# Fitting a minibinder to a YCII-related domain

The site on this YCII-related domain-containing protein posed a familiar chemical problem: small nonpolar side chains, mostly alanine, valine and proline, sat among acidic and polar ones. A binder has to cover such nonpolar surface without stripping water from charged groups and leaving them unpartnered.

Target sequence: MPSWIYLLHPPRPDFAATMTDEESTVFGEHFAYLQQLLADGVLVLAGPTLGTVNTGIAVFEAPDEAAARAVMEADPTIVHGVVTGELREMRVSLLRGRD

Starting minibinder, 94 residues: SIEDEFEKELKKRVDEFKNNFPGDNLYRLISLDPNKEYSPEELRKQARAKLFLVSRRIGSLRRIEGKYGKDPAYRKKLKLAESIRELLDAYLAS

This is the structural model for those sequences.
Amino acid sequence: MPSWIYLLHPPRPDFAATMTDEESTVFGEHFAYLQQLLADGVLVLAGPTLGTVNTGIAVFEAPDEAAARAVMEADPTIVHGVVTGELREMRVSLLRGRD
Amino acid sequence: SIEDEFEKELKKRVDEFKNNFPGDNLYRLISLDPNKEYSPEELRKQARAKLFLVSRRIGSLRRIEGKYGKDPAYRKKLKLAESIRELLDAYLAS
């Protein structure tokens, strides 16, 4: 099965430290969405970069670009327009527990 | 056309899922873009993608059947997801 990464680009530096209440609510929905993707066996790993730039990443499996794009576009942070998304196909060459 | 009937039936079942389970992102994952016209080839690609996603969700639902199998809301969610998978399978087989 092909692997993909989507990147979620925050709207400003220090985003995690400066989230509004509305943004925090959307990111709560985002966490639940990622938990569901994990439970469905779609998500491989996810998390944000720390520090001043808080890029979200999600590595997942999908059979083609149409399915992968549907996964990224359904993320609540994209749906509510809080972040911008970027999708790329990738290879998971090494994964702890698999290799 | 076969494509028109499929799009109509898919929208109907996706809307029913959304109306009953608005907090579940499955409906967004399997909806078609209402502003796009799909060629038959593109529509089949979309159907395969959605079949994958709904099939993964059905699998995760079935893994919790032991705990939730008698809950009417769980049974309705599973039945509706299975109905969507059946529509997708039928379209792809046509």
């Amino acid at each position: 099965m092909p692997s993909w990464i989507y990147l979620l680009h925050p709207p400003r530096p220090d985003f995690a430290a400066t989230m509004t209440d509305e943004e925090s609510t959307v990111f709560g929905e985002h966490f639940a969405y990622l938990q569901q993707l994990l439970a469905d066996g779609v998500l491989v790993l996810a998390g944000p970069t720390l520090g001043t730039v808080n890029t979200g990443i999600a590595v997942f499996e999908a059979p083609d670009e149409a399915a992968a794009r549907a996964v990224m576009e359904a993320d609540p942070t994209i749906v509510h327009g809080v972040v911008t998304g970027e999708l790329r196909e990738m290879r998971v060459s090494l994964l702890r527990g698999r290799d | 056309s076969i494509e028109d009937e499929f799009e109509k039936e898919l929208k109907k079942r996706v809307d029913e899922f959304k109306n009953n389970f608005p907090g579940d992102n499955l409906y967004r994952l399997i909806s078609l873009d209402p502003n796009k016209e799909y060629s038959p080839e593109e529509l089949r690609k979309q159907a395969r993608a959605k079949l994958f996603l709904v099939s993964r969700r059905i699998g995760s639902l079935r893994r919790i059947e032991g705990k939730y199998g008698k809950d009417p809301a769980y049974r309705k969610k599973l039945k509706l997801a299975e109905s969507i998978r059946e529509l997708l399978d039928a379209y792809l087989a046509s």

Every structure and binding outcome described here was predicted by computation, and none was measured. A script chose the substitutions, and each design was compared with its parent, the best design up to that point.

## 1. Ala49Trp/Phe52Ala

Ala49Trp/Phe52Ala, in binder helix 3, was predicted to bind far worse. In the parent, Ala49 lay against target Ala66 and Ala67, while Phe52 covered target Met1, Ala62 and Pro63. The variant could not be placed reliably on the target. Crowding at position 49, lost packing at 52, or both could have been responsible.

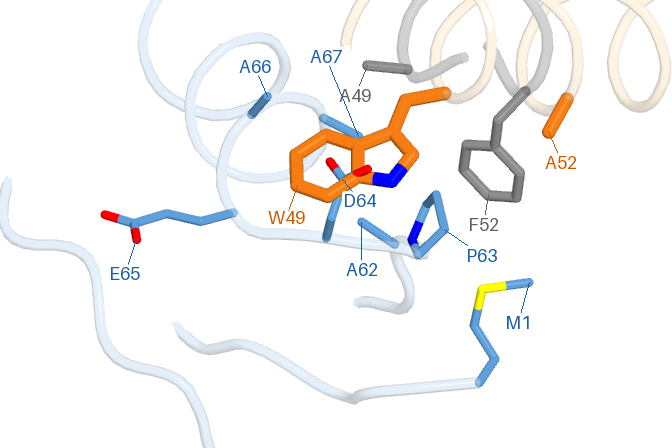
Ala49Trp/Phe52Ala laid onto the parent's pose, with old side chains gray, new ones orange and target residues, including Met1, Pro63, Ala66 and Ala67, blue. The close-ups each come from a single predicted structure, whose polar contacts are dashed; only those that persist from model to model count as bonds in the text.

## 2. Phe52Asn

Phe52Asn alone sharply lowered predicted affinity. The ring that had rested on target Met1, Ala62 and Pro63 was gone, and again no convincing binding mode emerged. A short polar amide was probably a poor cover for this nonpolar patch.

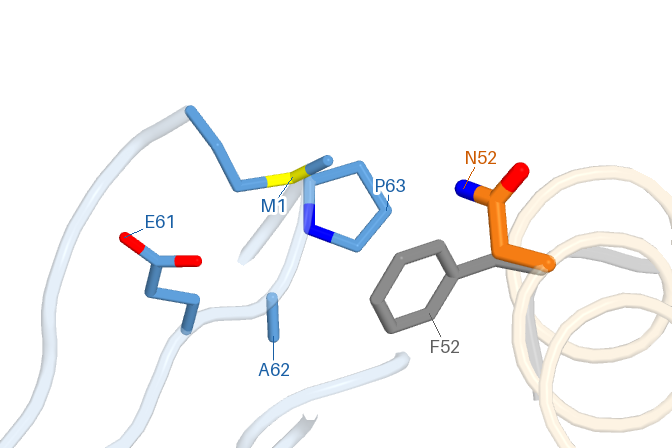
Phe52Asn laid onto the parent's pose beside target Met1, Glu61, Ala62 and Pro63.

## 3. Arg28His

Arg28His, in helix 2, was predicted to be beneficial and became the parent. Arginine had packed against target Val79, whereas histidine reached Ala74 as well. Binder Leu29 also gained contact with target Tyr33, although binder Arg56 lost its hydrogen bond to the target Asp40 backbone. A shorter, mostly neutral side chain may have suited the nonpolar surroundings better.

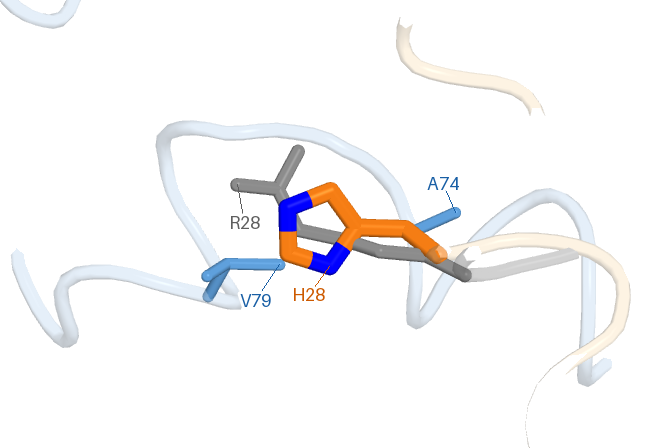
Arg28His with target Ala74 and Val79.

## 4. Arg57Ile

Arg57Ile, in helix 3, was predicted to destabilize the complex severely. Arginine had leaned on target Gln36 and Asp40 and formed a salt bridge with the latter. Isoleucine has neither the reach nor the charge for that pairing, which may explain why the variant had no dependable placement.

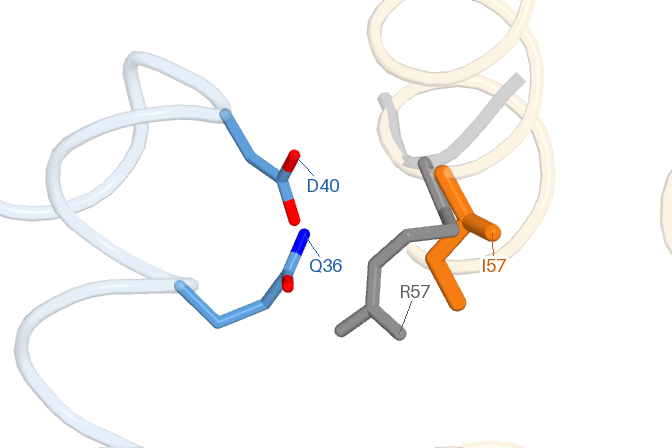
Arg57Ile with target Gln36 and Asp40.

## 5. Leu29Phe

Predicted affinity was much lower with Leu29Phe, in helix 2. Leucine had nestled among target Tyr33, Val71 and Ala74, but with phenylalanine the arrangement of the complex became uncertain. Both residues are hydrophobic, so the size and shape of the rigid ring were the likelier problem.

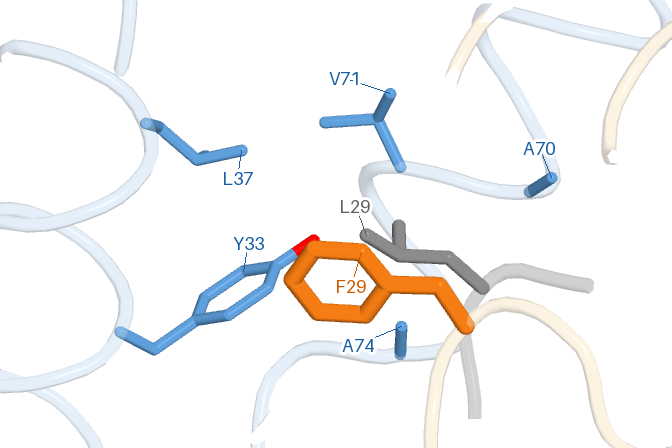
Leu29Phe among target Tyr33, Leu37, Ala70, Val71 and Ala74.

## 6. Leu53Ile

Leu53Ile, in helix 3, was predicted to bind worse. Leucine had only grazed target Ala67, Ala70 and Val71, and isoleucine brushed just the alanines. Such faint contacts explained little, though isoleucine branches closer to the backbone and generally suits a helix less well.

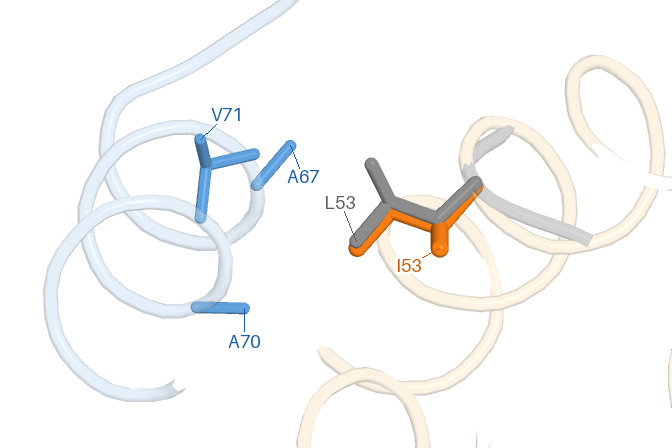
Leu53Ile near target Ala67, Ala70 and Val71.

## 7. His28Lys

His28Lys was predicted to be deleterious. Where histidine had packed against target Ala74 and Val79, lysine made only glancing contact. Together with the earlier arginine, this suggested that long, positively charged side chains were a poor match for this nonpolar spot.

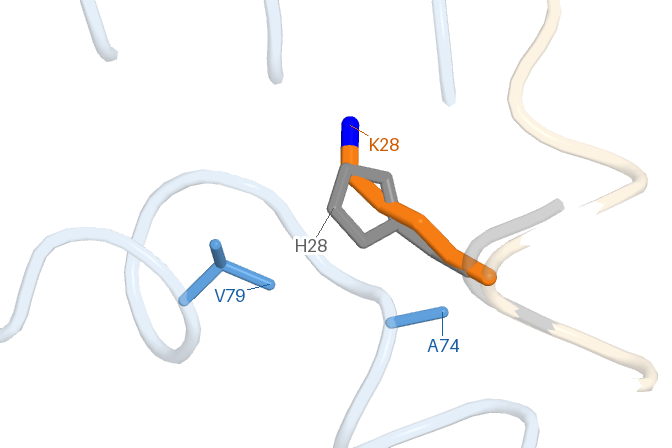
His28Lys with target Ala74 and Val79.

## 8. Asn25Tyr/Phe52Trp

Asn25Tyr/Phe52Trp raised predicted affinity, and both substitutions were carried forward alongside His28. In helix 2, Asn25 had packed only against target Tyr33. Tyrosine extended that to target Glu29 and Pro76, and its backbone hydrogen-bonded to target Gln36. In helix 3, tryptophan kept the contacts with target Met1, Ala62 and Pro63 and added Val42. Binder Arg56 also recovered its bond to the target Asp40 backbone.

Both larger side chains plausibly buried more surface, but they arrived together, so neither could be credited alone.

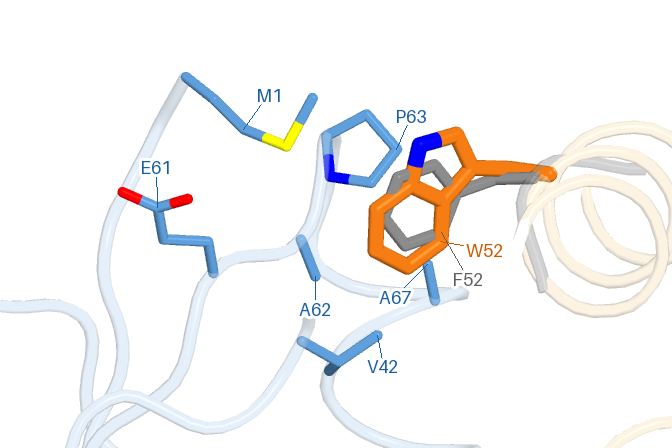
Phe52Trp with target residues including Met1, Val42, Ala62 and Pro63.

## 9. Asp24His

Asp24His, in the loop before helix 2, was predicted to be strongly deleterious. Aspartate had lightly touched target Gln36, while histidine found no lasting partner. Binder Leu29 lost target Tyr33, and binder Lys45 picked up target Ala66. These shifts hardly accounted for so large an effect. Aspartate often stabilizes the start of a helix, so a structural role was one possibility.

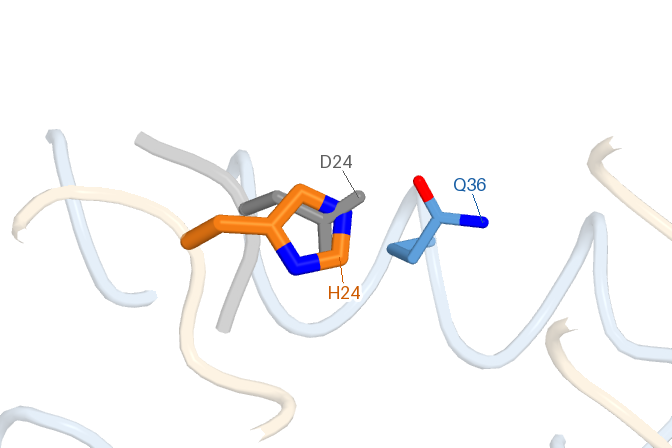
Asp24His near target Gln36.

## 10. Gln46Ile/Ser60Lys

The helix 3 pair Gln46Ile/Ser60Lys was predicted to destabilize the complex. Gln46 had skimmed target Ala66, and isoleucine made no consistent contact. Ser60 had hydrogen-bonded to target Asp40, whereas lysine lay against target Ala39. Binder Arg56 traded packing on target Val42 for a bond to the Gly41 backbone, and binder Arg63 lost its bond to the target Ala39 backbone. Disturbed hydrogen bonding seemed a reasonable cause, although neither substitution was tested separately.

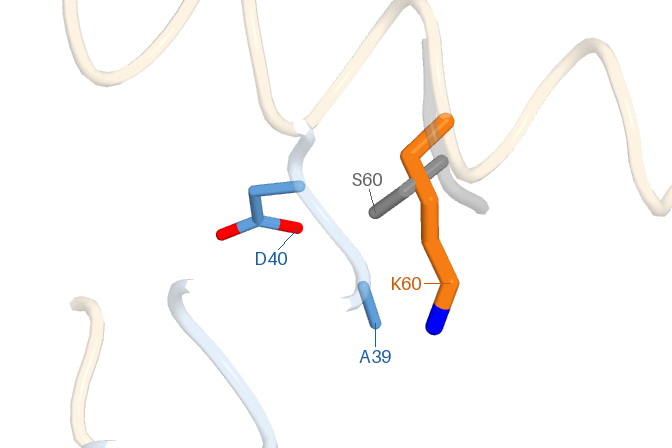
Ser60Lys with target Ala39 and Asp40.

## 11. Tyr25Met/Trp52Arg

With Tyr25Met/Trp52Arg, the design was predicted to bind much worse. The binder adopted a different pose, in which Met25 met target Phe15, Ala16, Met19 and Pro48 instead of the surface around Tyr33. Arg52 held no steady contact in place of tryptophan's packing. The aromatic pair had probably helped to fix where the binder sat.

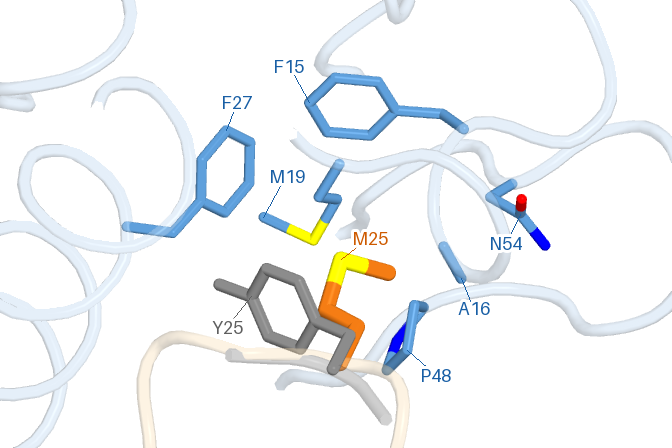
Tyr25Met, with the parent laid onto the new pose, near target residues including Phe15, Ala16, Met19 and Pro48.

## 12. Tyr25Leu/Arg56Leu

Tyr25Leu/Arg56Leu gave far lower predicted affinity. Leu25 retained target Tyr33 and Pro76 but lost Glu29 and the backbone bond to Gln36. In helix 3, Arg56 had bonded to the target Asp40 backbone and packed against Val42. Leucine, whose side chain cannot donate a hydrogen bond, scarcely reached either. Binder Trp52 gained target Ala67, which apparently did not compensate, and either substitution could have dominated the loss.

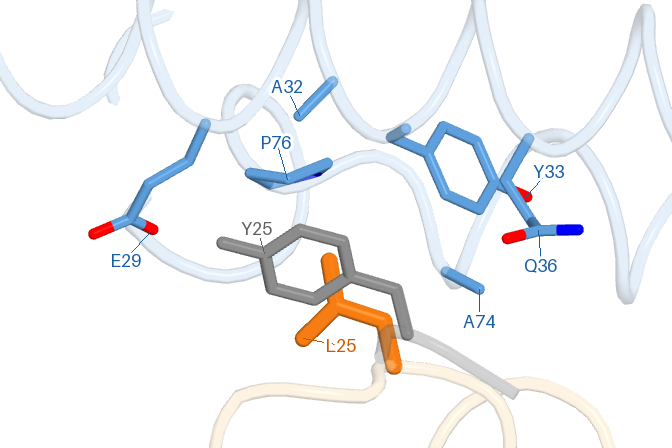
Tyr25Leu with target residues including Glu29, Tyr33, Gln36 and Pro76.

## 13. His28Trp

His28Trp was predicted to be roughly neutral, so the parent kept histidine. Tryptophan lay against the same target residues, Ala74 and Val79. There seemed to be room for a larger ring here, but no net reward for it.

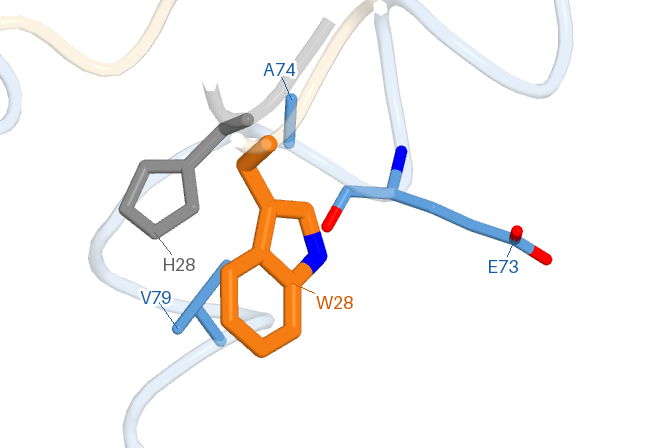
His28Trp with target Glu73, Ala74 and Val79.

## 14. Arg57Phe

Arg57Phe was predicted to destabilize the complex greatly. The packing and salt bridge with target Asp40 disappeared, leaving a ring that just brushed target Gln36. Binder Leu29 also lost target Tyr33, and binder Arg56 lost target Val42. Since isoleucine had fared badly here too, the charge pairing looked important.

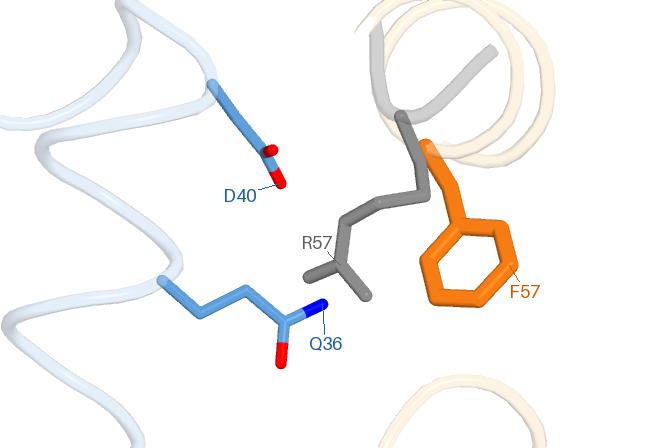
Arg57Phe with target Gln36 and Asp40.

## 15. Asp24Leu/Trp52Tyr

Predicted affinity was far lower for Asp24Leu/Trp52Tyr. Leu24 gave up aspartate's slight contact with target Gln36. Tyr52 kept target Met1, Ala62 and Pro63 and hydrogen-bonded to the Glu61 backbone, but no longer covered Val42. Binder Leu53 gained packing on target Val71, while binder Leu29 lost target Tyr33. That last change echoed Asp24His, making the missing aspartate a suspect without clearing the tyrosine.

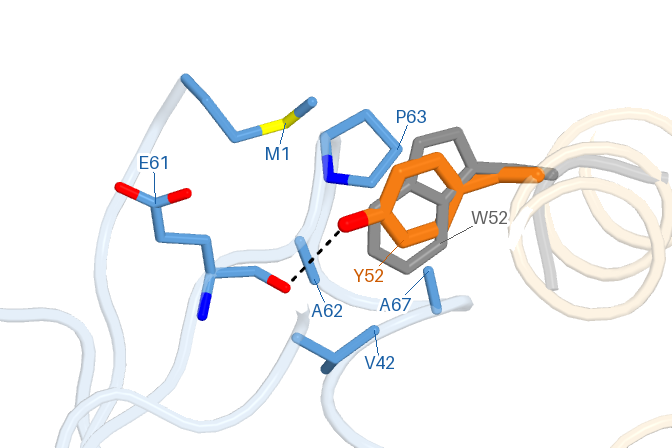
Trp52Tyr with target residues including Met1, Val42, Glu61 and Pro63.

## 16. His28Ala

His28Ala was predicted to stabilize the complex and became the new parent. Alanine kept the contact with target Ala74 and gave up Val79, so added packing was not the explanation. Its strong preference for helices, and having no flexible side chain to immobilize, may have outweighed the lost contact.

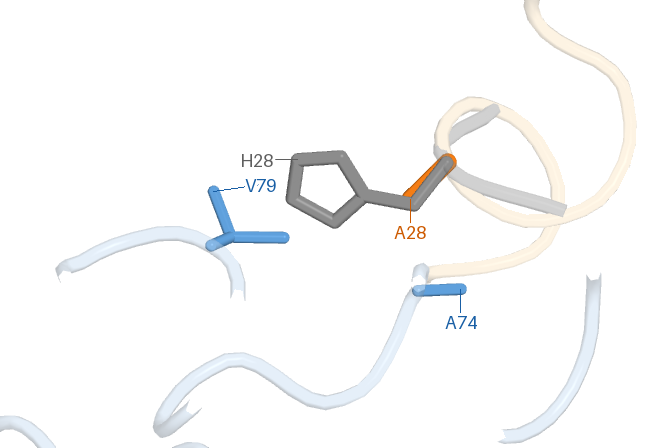
His28Ala with target Ala74 and Val79.

## 17. Leu29Tyr/Arg63Gln

Leu29Tyr/Arg63Gln was predicted to bind worse. Tyr29 kept target Tyr33 and Ala74, exchanged Val71 for Ala70, and hydrogen-bonded to Asp40. In helix 3, Gln63 lost arginine's marginal contacts with target Ala39 and Asp40.

Elsewhere, binder Asp24 gained a hydrogen bond to target Gln36 as binder Gly23 lost one. Binder Tyr25 added packing on target Ala32 and Gln36, and binder Arg57 stopped packing against target Asp40. As with Leu29Phe, a ring may have strained the fit, though Arg63Gln could also have contributed.

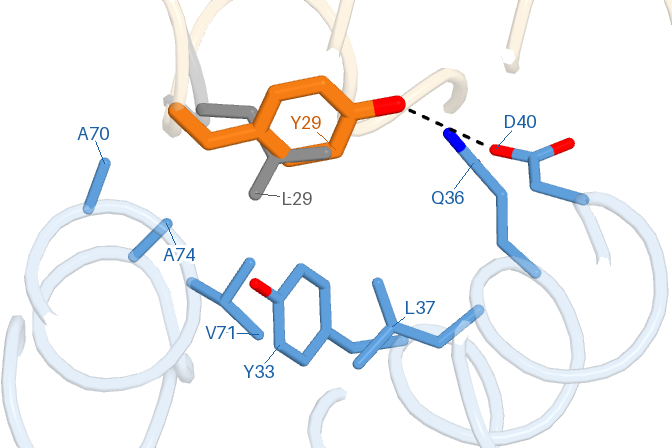
Leu29Tyr among target residues including Tyr33, Asp40, Ala70, Val71 and Ala74.

## What this target wants from a binder

The best overall was design 16, which carried Asn25Tyr/Arg28Ala/Phe52Trp relative to the start. It was predicted to bind far better than the starting minibinder, with a confidently modelled interface.

Final sequence: SIEDEFEKELKKRVDEFKNNFPGDYLYALISLDPNKEYSPEELRKQARAKLWLVSRRIGSLRRIEGKYGKDPAYRKKLKLAESIRELLDAYLAS

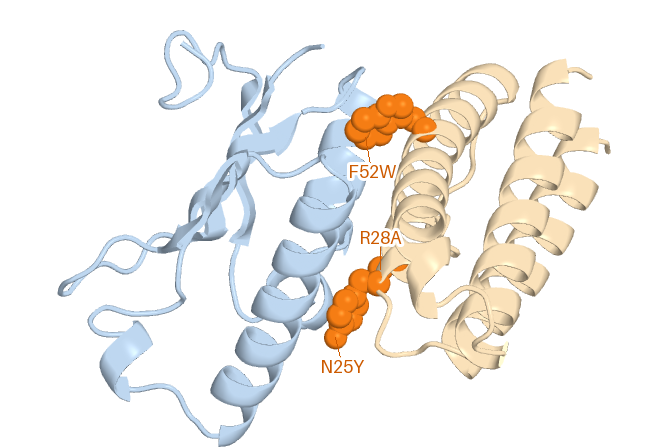
The final complex, with the target pale blue, the binder pale orange and the side chains that differ from the start as orange spheres.

The predictions favored large aromatics at binder positions 25 and 52, whose benefit was seen as a pair: tyrosine over target Glu29, Tyr33 and Pro76, and tryptophan over target Met1, Val42, Ala62 and Pro63. Aliphatic side chains supplied further packing, with Leu29 against target Tyr33, Val71 and Ala74, Ala28 against target Ala74, and Ala49, never varied alone, against target Ala66 and Ala67.

The favored polar contacts centered on target Asp40, which took a salt bridge from binder Arg57, a hydrogen bond from Ser60 and another, at its backbone, from Arg56. The backbones of binder Gly23 and Tyr25 engaged target Gln36.

On the binder, the predictions argued against hydrophobic replacements for Arg57, aromatic rings at 29, long cationic side chains at 28 and a small polar residue at 52. They also favored keeping Asp24 and Leu53, even though both made only light contact with the target.